The target was an HPr domain-containing protein from Collinsella, possibly one domain of it.

Target sequence: MLAACRAMGRGRAVELRRCRVVITFSHTITTPQGLHARPVVVICRAVLDHLSSVSVQLGERGASGSDMVGLMGLDGRGGDTLTFTIDGPDEHEVATEIRAICTQML

Starting minibinder sequence: SRKAELILEILDQLEEEAPKDKPKAKFMINYLQDKVLNNDLSDSRLEAVVKTIAALMNWMKEDGIVLSDKAKNKFREVVGEFQ

In silico complex, binder last:
């Protein structure tokens, strides 16, 4: 029981949900087209097909991974760094897919 | 609203013109239709939808889709509603 909460540092031992660890990683855009319609659609479909929440940050601007209009509005360009935060029961699967999308299209 | 109605008209036209073998374009169109139909979006969010439609239209052209004059005229009407 108590060991499941240690991933959060000083979380209370009796509530496993409070101890959930999220996945965070960054990707620096290398393509001249940047975060355009094609990768945005692929990311949004991946997020909507899964149970986890995804947040995407570019500097101080952010959007939900399920918000196609918000993702387009980030205006990510070559050299910009996107930070993904993924939280949910299938977060590892979603992270794997988003990493692949980033490598193949961004 | 007038803005939402015009946005739905261009989306319907684009859906009609999208080739059936382009499921990502259809997904994007249906996503935007759902957002506009099922949410009470602010004018600023509707303007962001219009910008997203412009990106969709450019993507369709890059894929070799020749958009009709009807679609182009409907898009100009939408843009004109936002100035």
């Amino acid at each position: 029981m108590l060991a499941a909460c240690r991933a959060m540092g000083r979380g209370r031992a009796v509530e496993l949900r409070r101890c959930r660890v999220v996945i965070t990683f960054s990707h620096t855009i290398t393509t001249p087209q940047g975060l355009h319609a094609r990768p945005v659609v692929v990311i949004c479909r991946a997020v909507l097909d899964h149970l986890s929440s995804v947040s995407v940050q570019l500097g101080e601007r952010g959007a939900s991974g399920s918000d196609m209009v918000g993702l387009m509005g980030l205006d990510g360009r070559g050299g910009d760094t996107l930070t993904f935060t993924i939280d949910g029961p299938d977060e590892h699967e979603v992270a794997t897919e988003i990493r692949a999308i980033c490598t193949q299209m961004l | 609203s007038r803005k939402a109605e015009l946005i739905l008209e261009i989306l319907d036209q684009l859906e009609e013109e999208a080739p059936k073998d382009k499921p990502k374009a259809k997904f994007m169109i249906n996503y935007l239709q759902d957002k506009v139909l099922n949410n009470d979006l602010s004018d600023s969010r509707l303007e962001a939808v219009v910008k997203t439609i412009a990106a969709l239209m450019n993507w369709m052209k890059e894929d070799g889709i020749v958009l009709s004059d009807k679609a182009k005229n409907k898009f100009r009407e939408v843009v004109g509603e936002f100035q």

All structures, and all gains, losses and neutral effects, were computed rather than measured.

The first variant, Arg45Lys/Trp59Tyr, altered the binder's third helix, where Arg45 formed a salt bridge with target Asp67 and touched Val69, and Trp59 lay against target Ala37, Arg38 and Val41. Predicted binding was greatly reduced. No reliable complex emerged, and the two mutations' effects could not be separated. The starting design remained the template, the best design so far.

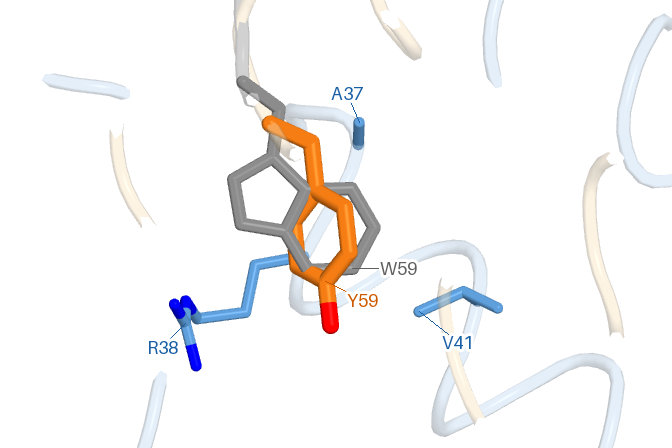
Trp59Tyr near target Ala37, Arg38 and Val41, with the old side chain gray, the new one orange and target residues blue. Only one of the repeated predictions is pictured each time, with dashes for its possible hydrogen bonds; the description keeps to bonds found in a majority of the models.

Phe27Tyr/Leu32Phe changed the second helix, where Phe27 contacted target Val41, Arg45, Leu48 and Met68, and Leu32 grazed Val69. This was a far poorer predicted binder, with no dependable binding mode. The added hydroxyl or the extra bulk may have fitted this largely nonpolar surface badly.

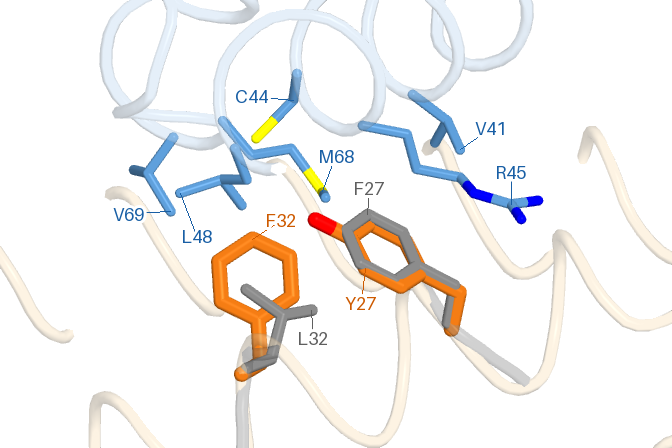
Phe27Tyr/Leu32Phe, overlaid on the template's pose, with target Val41, Arg45, Leu48, Met68 and Val69.

Phe27Leu/Asp63Arg replaced the same ring and a third-helix aspartate paired with target Arg38. The combination was computed to be strongly unfavorable, and its placement was uncertain. Leucine offers less surface than phenylalanine, and an arginine facing Arg38 would plausibly be repelled.

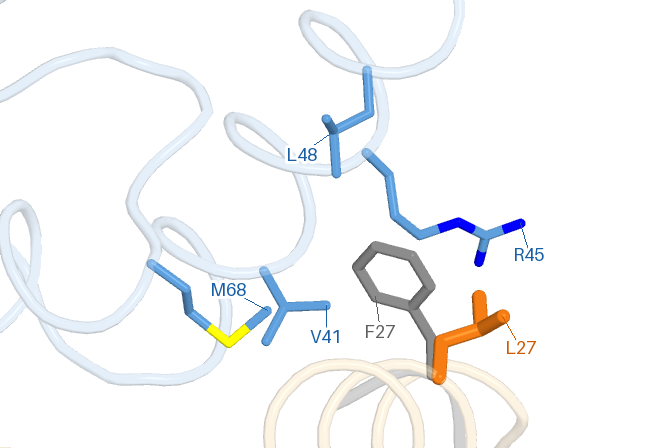
Phe27Leu, overlaid on the template's pose, with target Val41, Arg45, Leu48 and Met68.

Ala55Gly removed a third-helix methyl group that only brushed target Ala37 and Met72. Predicted binding was greatly improved, and the variant became the template. Gly55 kept the same marginal contacts, while binder Thr52 now rested on Met72. Although glycine usually destabilizes helices, here it may have let the helix settle closer to the target.

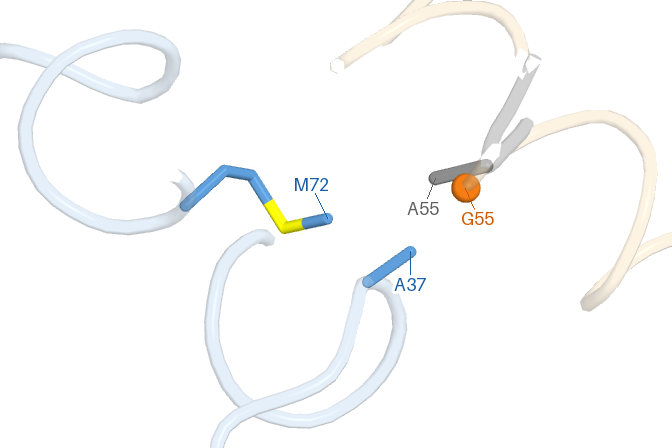
Ala55Gly with target Ala37 and Met72.

In Phe27Glu/Trp59Tyr, the replaced rings had covered target Arg45 and Met68 (Phe27) and Ala37, Arg38 and Val41 (Trp59). The variant was a much poorer predicted binder and could not be positioned reliably. Both mutations brought polar groups to hydrophobic contacts, a cost that Glu27 apparently could not offset by pairing with target Arg45.

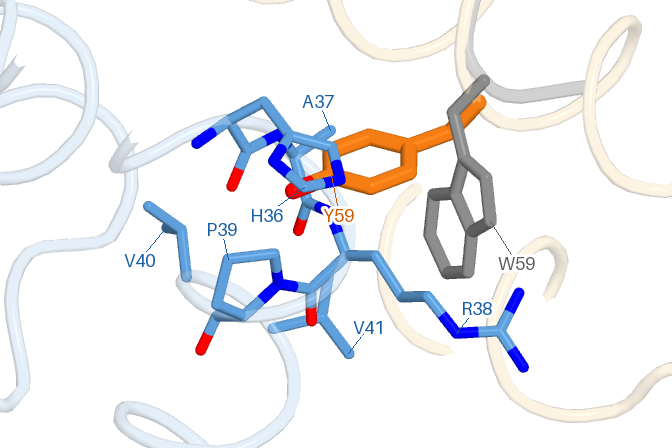
Trp59Tyr, overlaid on the template's pose, with target His36 through Val41.

Met28Tyr/Tyr31Thr altered the second helix. Met28 touched target Ala37, Val41 and Met68, while Tyr31 leaned on Leu48 and Met68 and hydrogen-bonded to the backbone of Ser66 and Met68. Predicted binding fell sharply, leaving no credible complex. Threonine is probably too short to make those bonds, and a rigid ring may not fit where flexible methionine did.

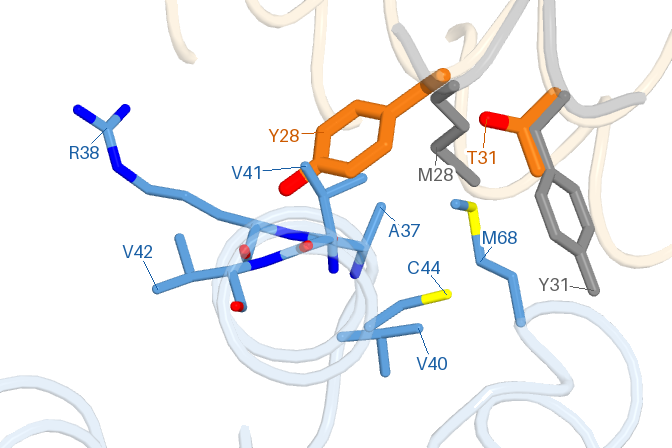
Met28Tyr/Tyr31Thr, overlaid on the template's pose, with target Ala37, Arg38, Val41, Cys44 and Met68.

Lys24Glu/Trp59Phe changed a second-helix lysine lying on target Val41 and Val42, along with the tryptophan over Ala37, Arg38 and Val41. The pair was computed to be favorable and was carried forward. Glu24 retained Val41, Phe59 retained Arg38 and Val41, and binder Glu62 gained a salt bridge to Arg38. Negative charge may suit this arginine-bearing face, and phenylalanine preserved a nonpolar ring, but neither mutation was tested alone.

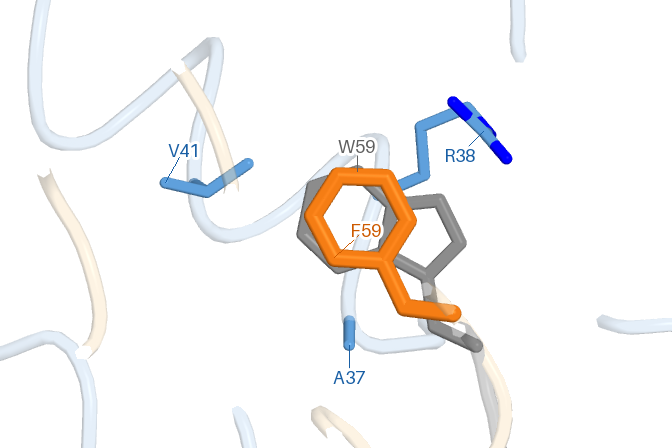
Trp59Phe with target Ala37, Arg38 and Val41.

Leu32Trp/Glu62Ser replaced the leucine at the edge of target Val69 and the glutamate newly paired with Arg38. Predicted binding was greatly reduced, and no convincing pose was found. Serine cannot form the salt bridge, and tryptophan, like the earlier phenylalanine, may have crowded position 32.

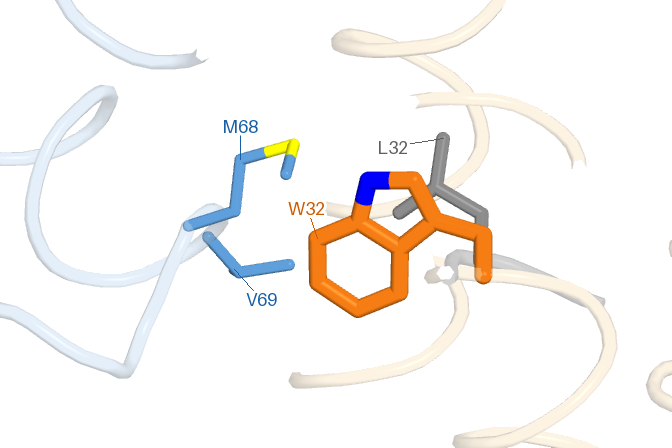
Leu32Trp with target Met68 and Val69.

Arg45Lys was next made alone, in a template where binder Arg45 had no persistent target contact. Predicted binding was essentially unchanged, and the template was kept. Lys45 also stayed clear of the target, although binder Lys35 reached Val69. This tolerance cast suspicion on Trp59Tyr in the first variant, though the backgrounds differed.

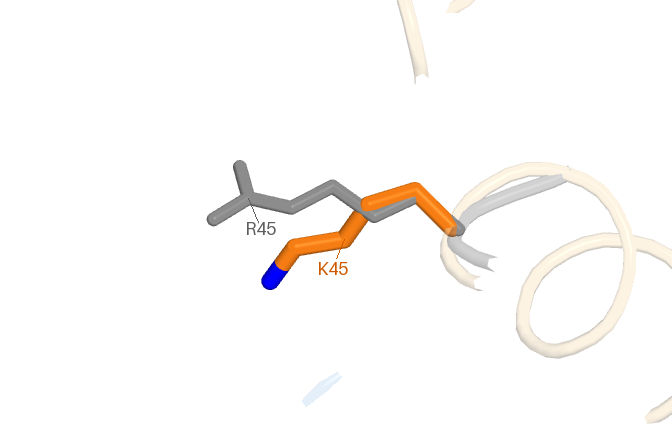
Arg45Lys, with no target residue near enough to be drawn.

Glu24Gln/Phe59Trp neutralized the residue on target Val41 and enlarged the ring on Arg38 and Val41. The change was computed to be about neutral and was not adopted. Gln24 kept Val41 and Trp59 regained Ala37, but binder Phe27 lost Val41 and the bridge from Glu62 to Arg38 disappeared. These gains and losses may have cancelled.

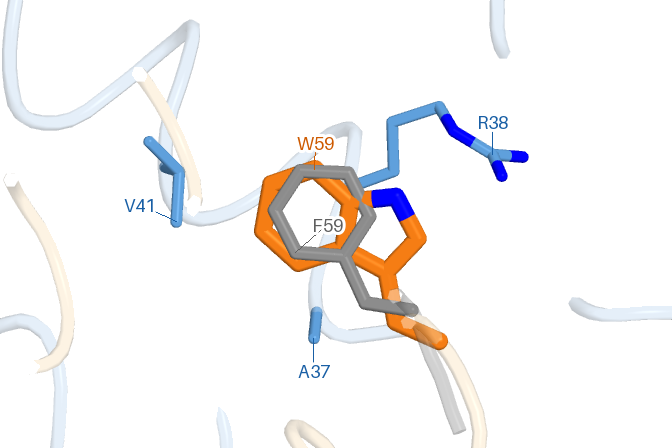
Phe59Trp with target Ala37, Arg38 and Val41.

Ile10Leu/Glu24Asp combined a first-helix position lacking target contact with a shortening of the glutamate on Val41. The variant was a comparable predicted binder, so the template stood. Leu10 remained off the interface, while Asp24 kept Val41 and formed a salt bridge with target Arg45. Such a peripheral ion pair may contribute little, since water competes for both charges.

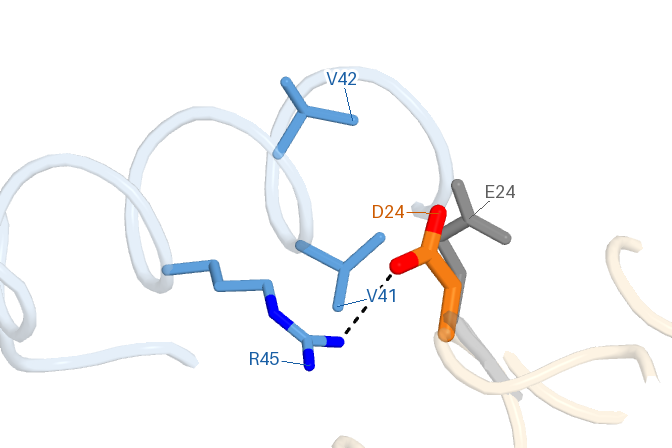
Glu24Asp with target Val41, Val42 and Arg45.

Phe27Val/Thr52Ser trimmed the ring spanning target Val41, Arg45, Leu48 and Met68, and the threonine on Met72. This was computed to be highly unfavorable, with no well-defined complex. Both mutations removed nonpolar surface, and valine probably could not cover the patch that phenylalanine had.

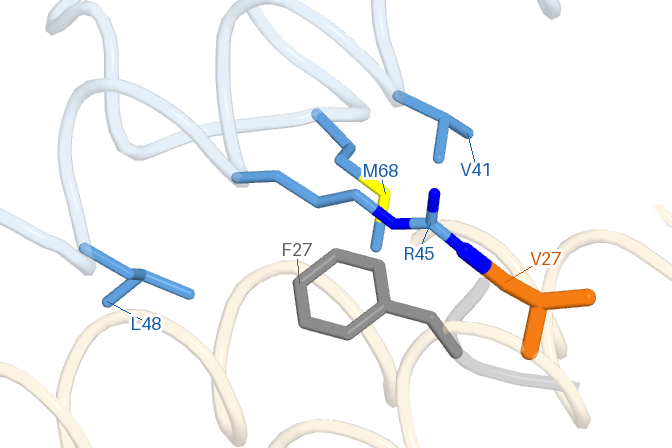
Phe27Val with target Val41, Arg45, Leu48 and Met68.

Ile10Leu/Asn58Asp changed residues in the first and third helices, neither in stable contact with the target. Predicted binding was improved, and both mutations entered the template. Neither new residue engaged the target, so contacts did not explain the gain. Added negative charge or better helix stability might have contributed.

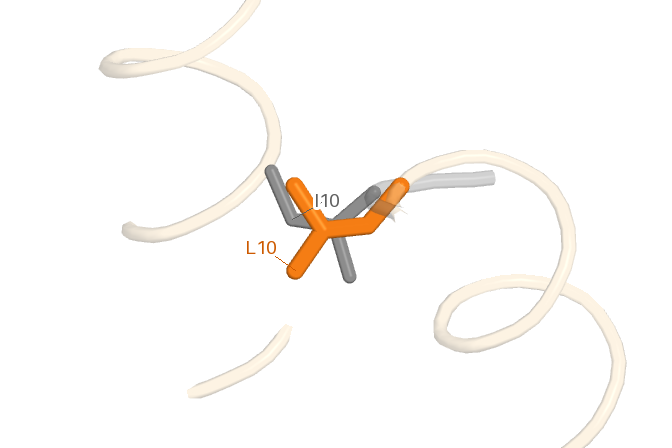
Ile10Leu, with no target residue near enough to be drawn.

Glu24Lys/Leu56Tyr reversed the charge beside target Val41 and enlarged a third-helix leucine that skimmed Ala37. The result was a far poorer predicted binder. Lys24 only grazed Val41 and Val42, Tyr56 still skimmed Ala37, and binder Phe59 lost Val41, although Phe27 gained Leu48 and binder Arg45 regained Asp67 and Val69. Tyrosine may have disturbed the helix packing, or lysine may have been disfavored near the target's arginines.

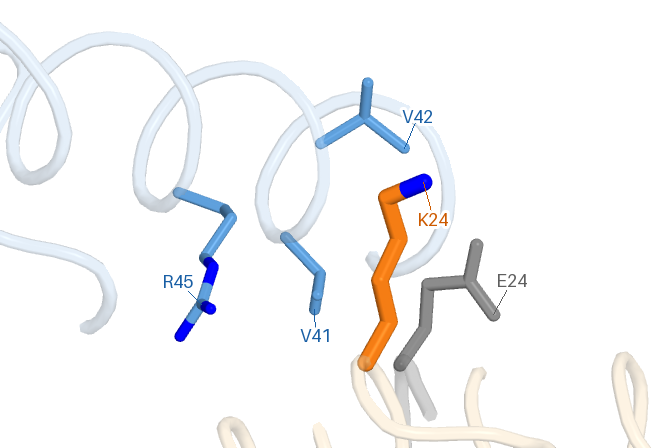
Glu24Lys with target Val41, Val42 and Arg45.

Ala25Glu/Lys35Leu altered second-helix residues with no lasting target contact. This variant was a better predicted binder and became the template. Glu25 stayed off the target and Leu35 lightly touched Val69, while binder Arg45 bridged to Asp67 and Thr52 lay against Val69. A more nonpolar environment for Val69, or the binder's more negative charge, could account for the gain.

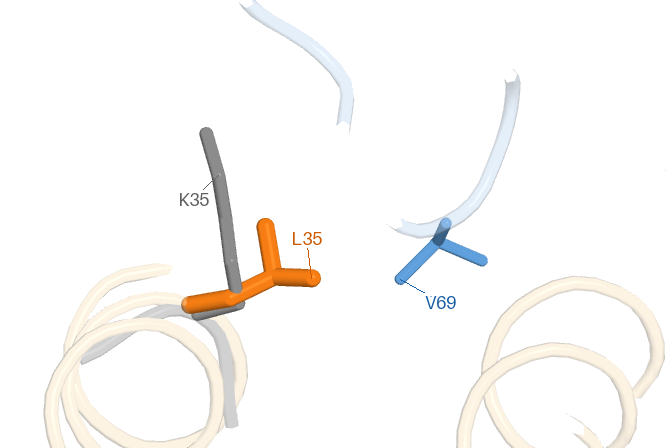
Lys35Leu with target Val69.

Phe27Tyr/Gly55Leu modified the ring on target Arg45 and Met68 and the glycine close to Ala37 and Met72. Predicted binding was reduced. Tyr27 kept those contacts and added Val41, and Leu55 pressed against Met72. Despite the extra contact, leucine may have held the helix away, consistent with the benefit of Ala55Gly, though the hydroxyl at position 27 could also have been costly.

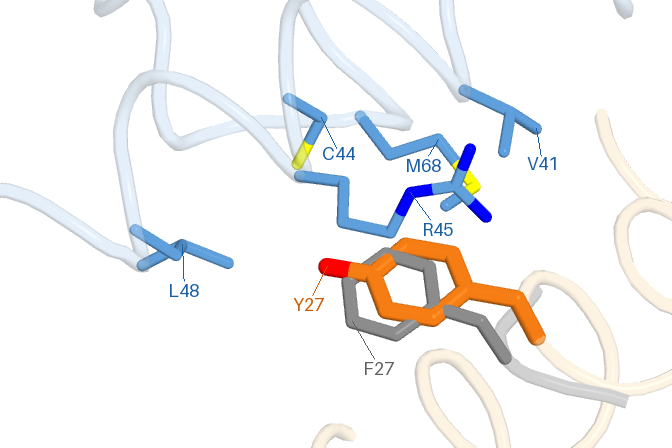
Phe27Tyr with target Val41, Cys44, Arg45, Leu48 and Met68.

Tyr31Leu replaced the ring that contacted target Leu48 and Met68 and hydrogen-bonded to the backbone of Ser66 and Met68. The mutation was computed to be unfavorable and was discarded. Leu31 touched only Met68, which gained contact with binder Leu32 but lost it with Phe27. Leucine probably lacked both the reach to Leu48 and the hydroxyl needed for the backbone bonds.

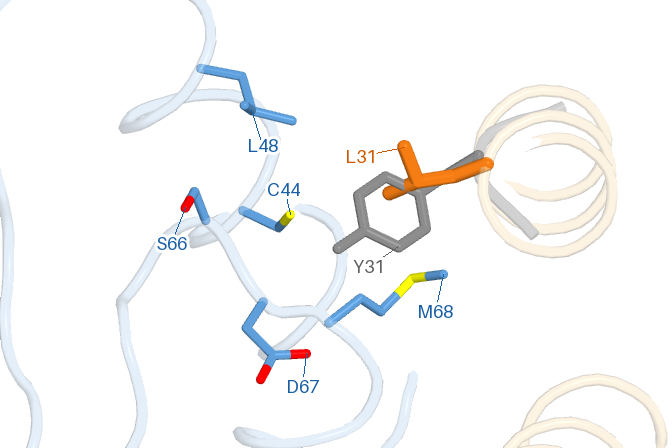
Tyr31Leu with target Cys44, Leu48, Ser66, Asp67 and Met68.

The best design overall carried Ile10Leu/Lys24Glu/Ala25Glu/Lys35Leu/Ala55Gly/Asn58Asp/Trp59Phe. It was a far better predicted binder than the starting design, with a confidently modelled interface.

Final sequence: SRKAELILELLDQLEEEAPKDKPEEKFMINYLQDLVLNNDLSDSRLEAVVKTIAGLMDFMKEDGIVLSDKAKNKFREVVGEFQ

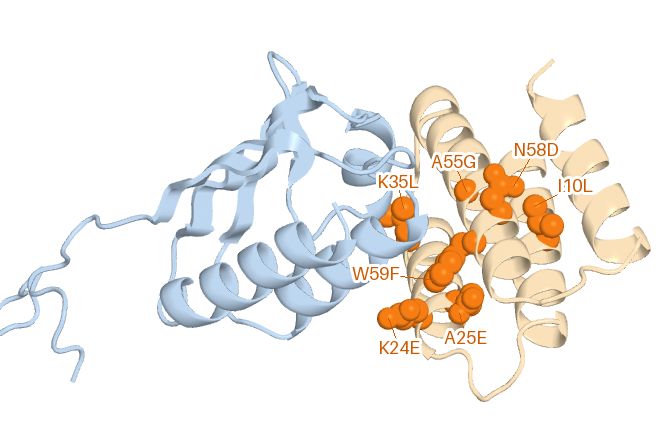
The final complex, with the target pale blue, the binder pale orange and side chains that differ from the start as orange spheres.

Overall, the predictions favored hydrophobic coverage of target Ala37, Val41, Leu48, Met68 and Val69 by the binder's second and third helices. Phe27 lay on target Arg45 and Met68, and Met28 on Ala37, Val41 and Met68, while Tyr31 combined ring packing with backbone hydrogen bonds. Position 59 accepted phenylalanine or tryptophan over Ala37 and Arg38, Thr52 covered Val69, and position 55 did best as glycine. Around this core, binder Asp63 paired with target Arg38 and binder Arg45 with target Asp67, although lysine was tolerated at 45. Position 24 accepted glutamate, aspartate or glutamine, and the improving pairs all made the binder more negative.

The predictions disfavored removing Tyr31. They also went against variants that replaced Phe27, put tyrosine at 28 or 59, added bulk at 32, 55 or 56, or removed an acid paired with Arg38, although each of these changes was tested only alongside another mutation.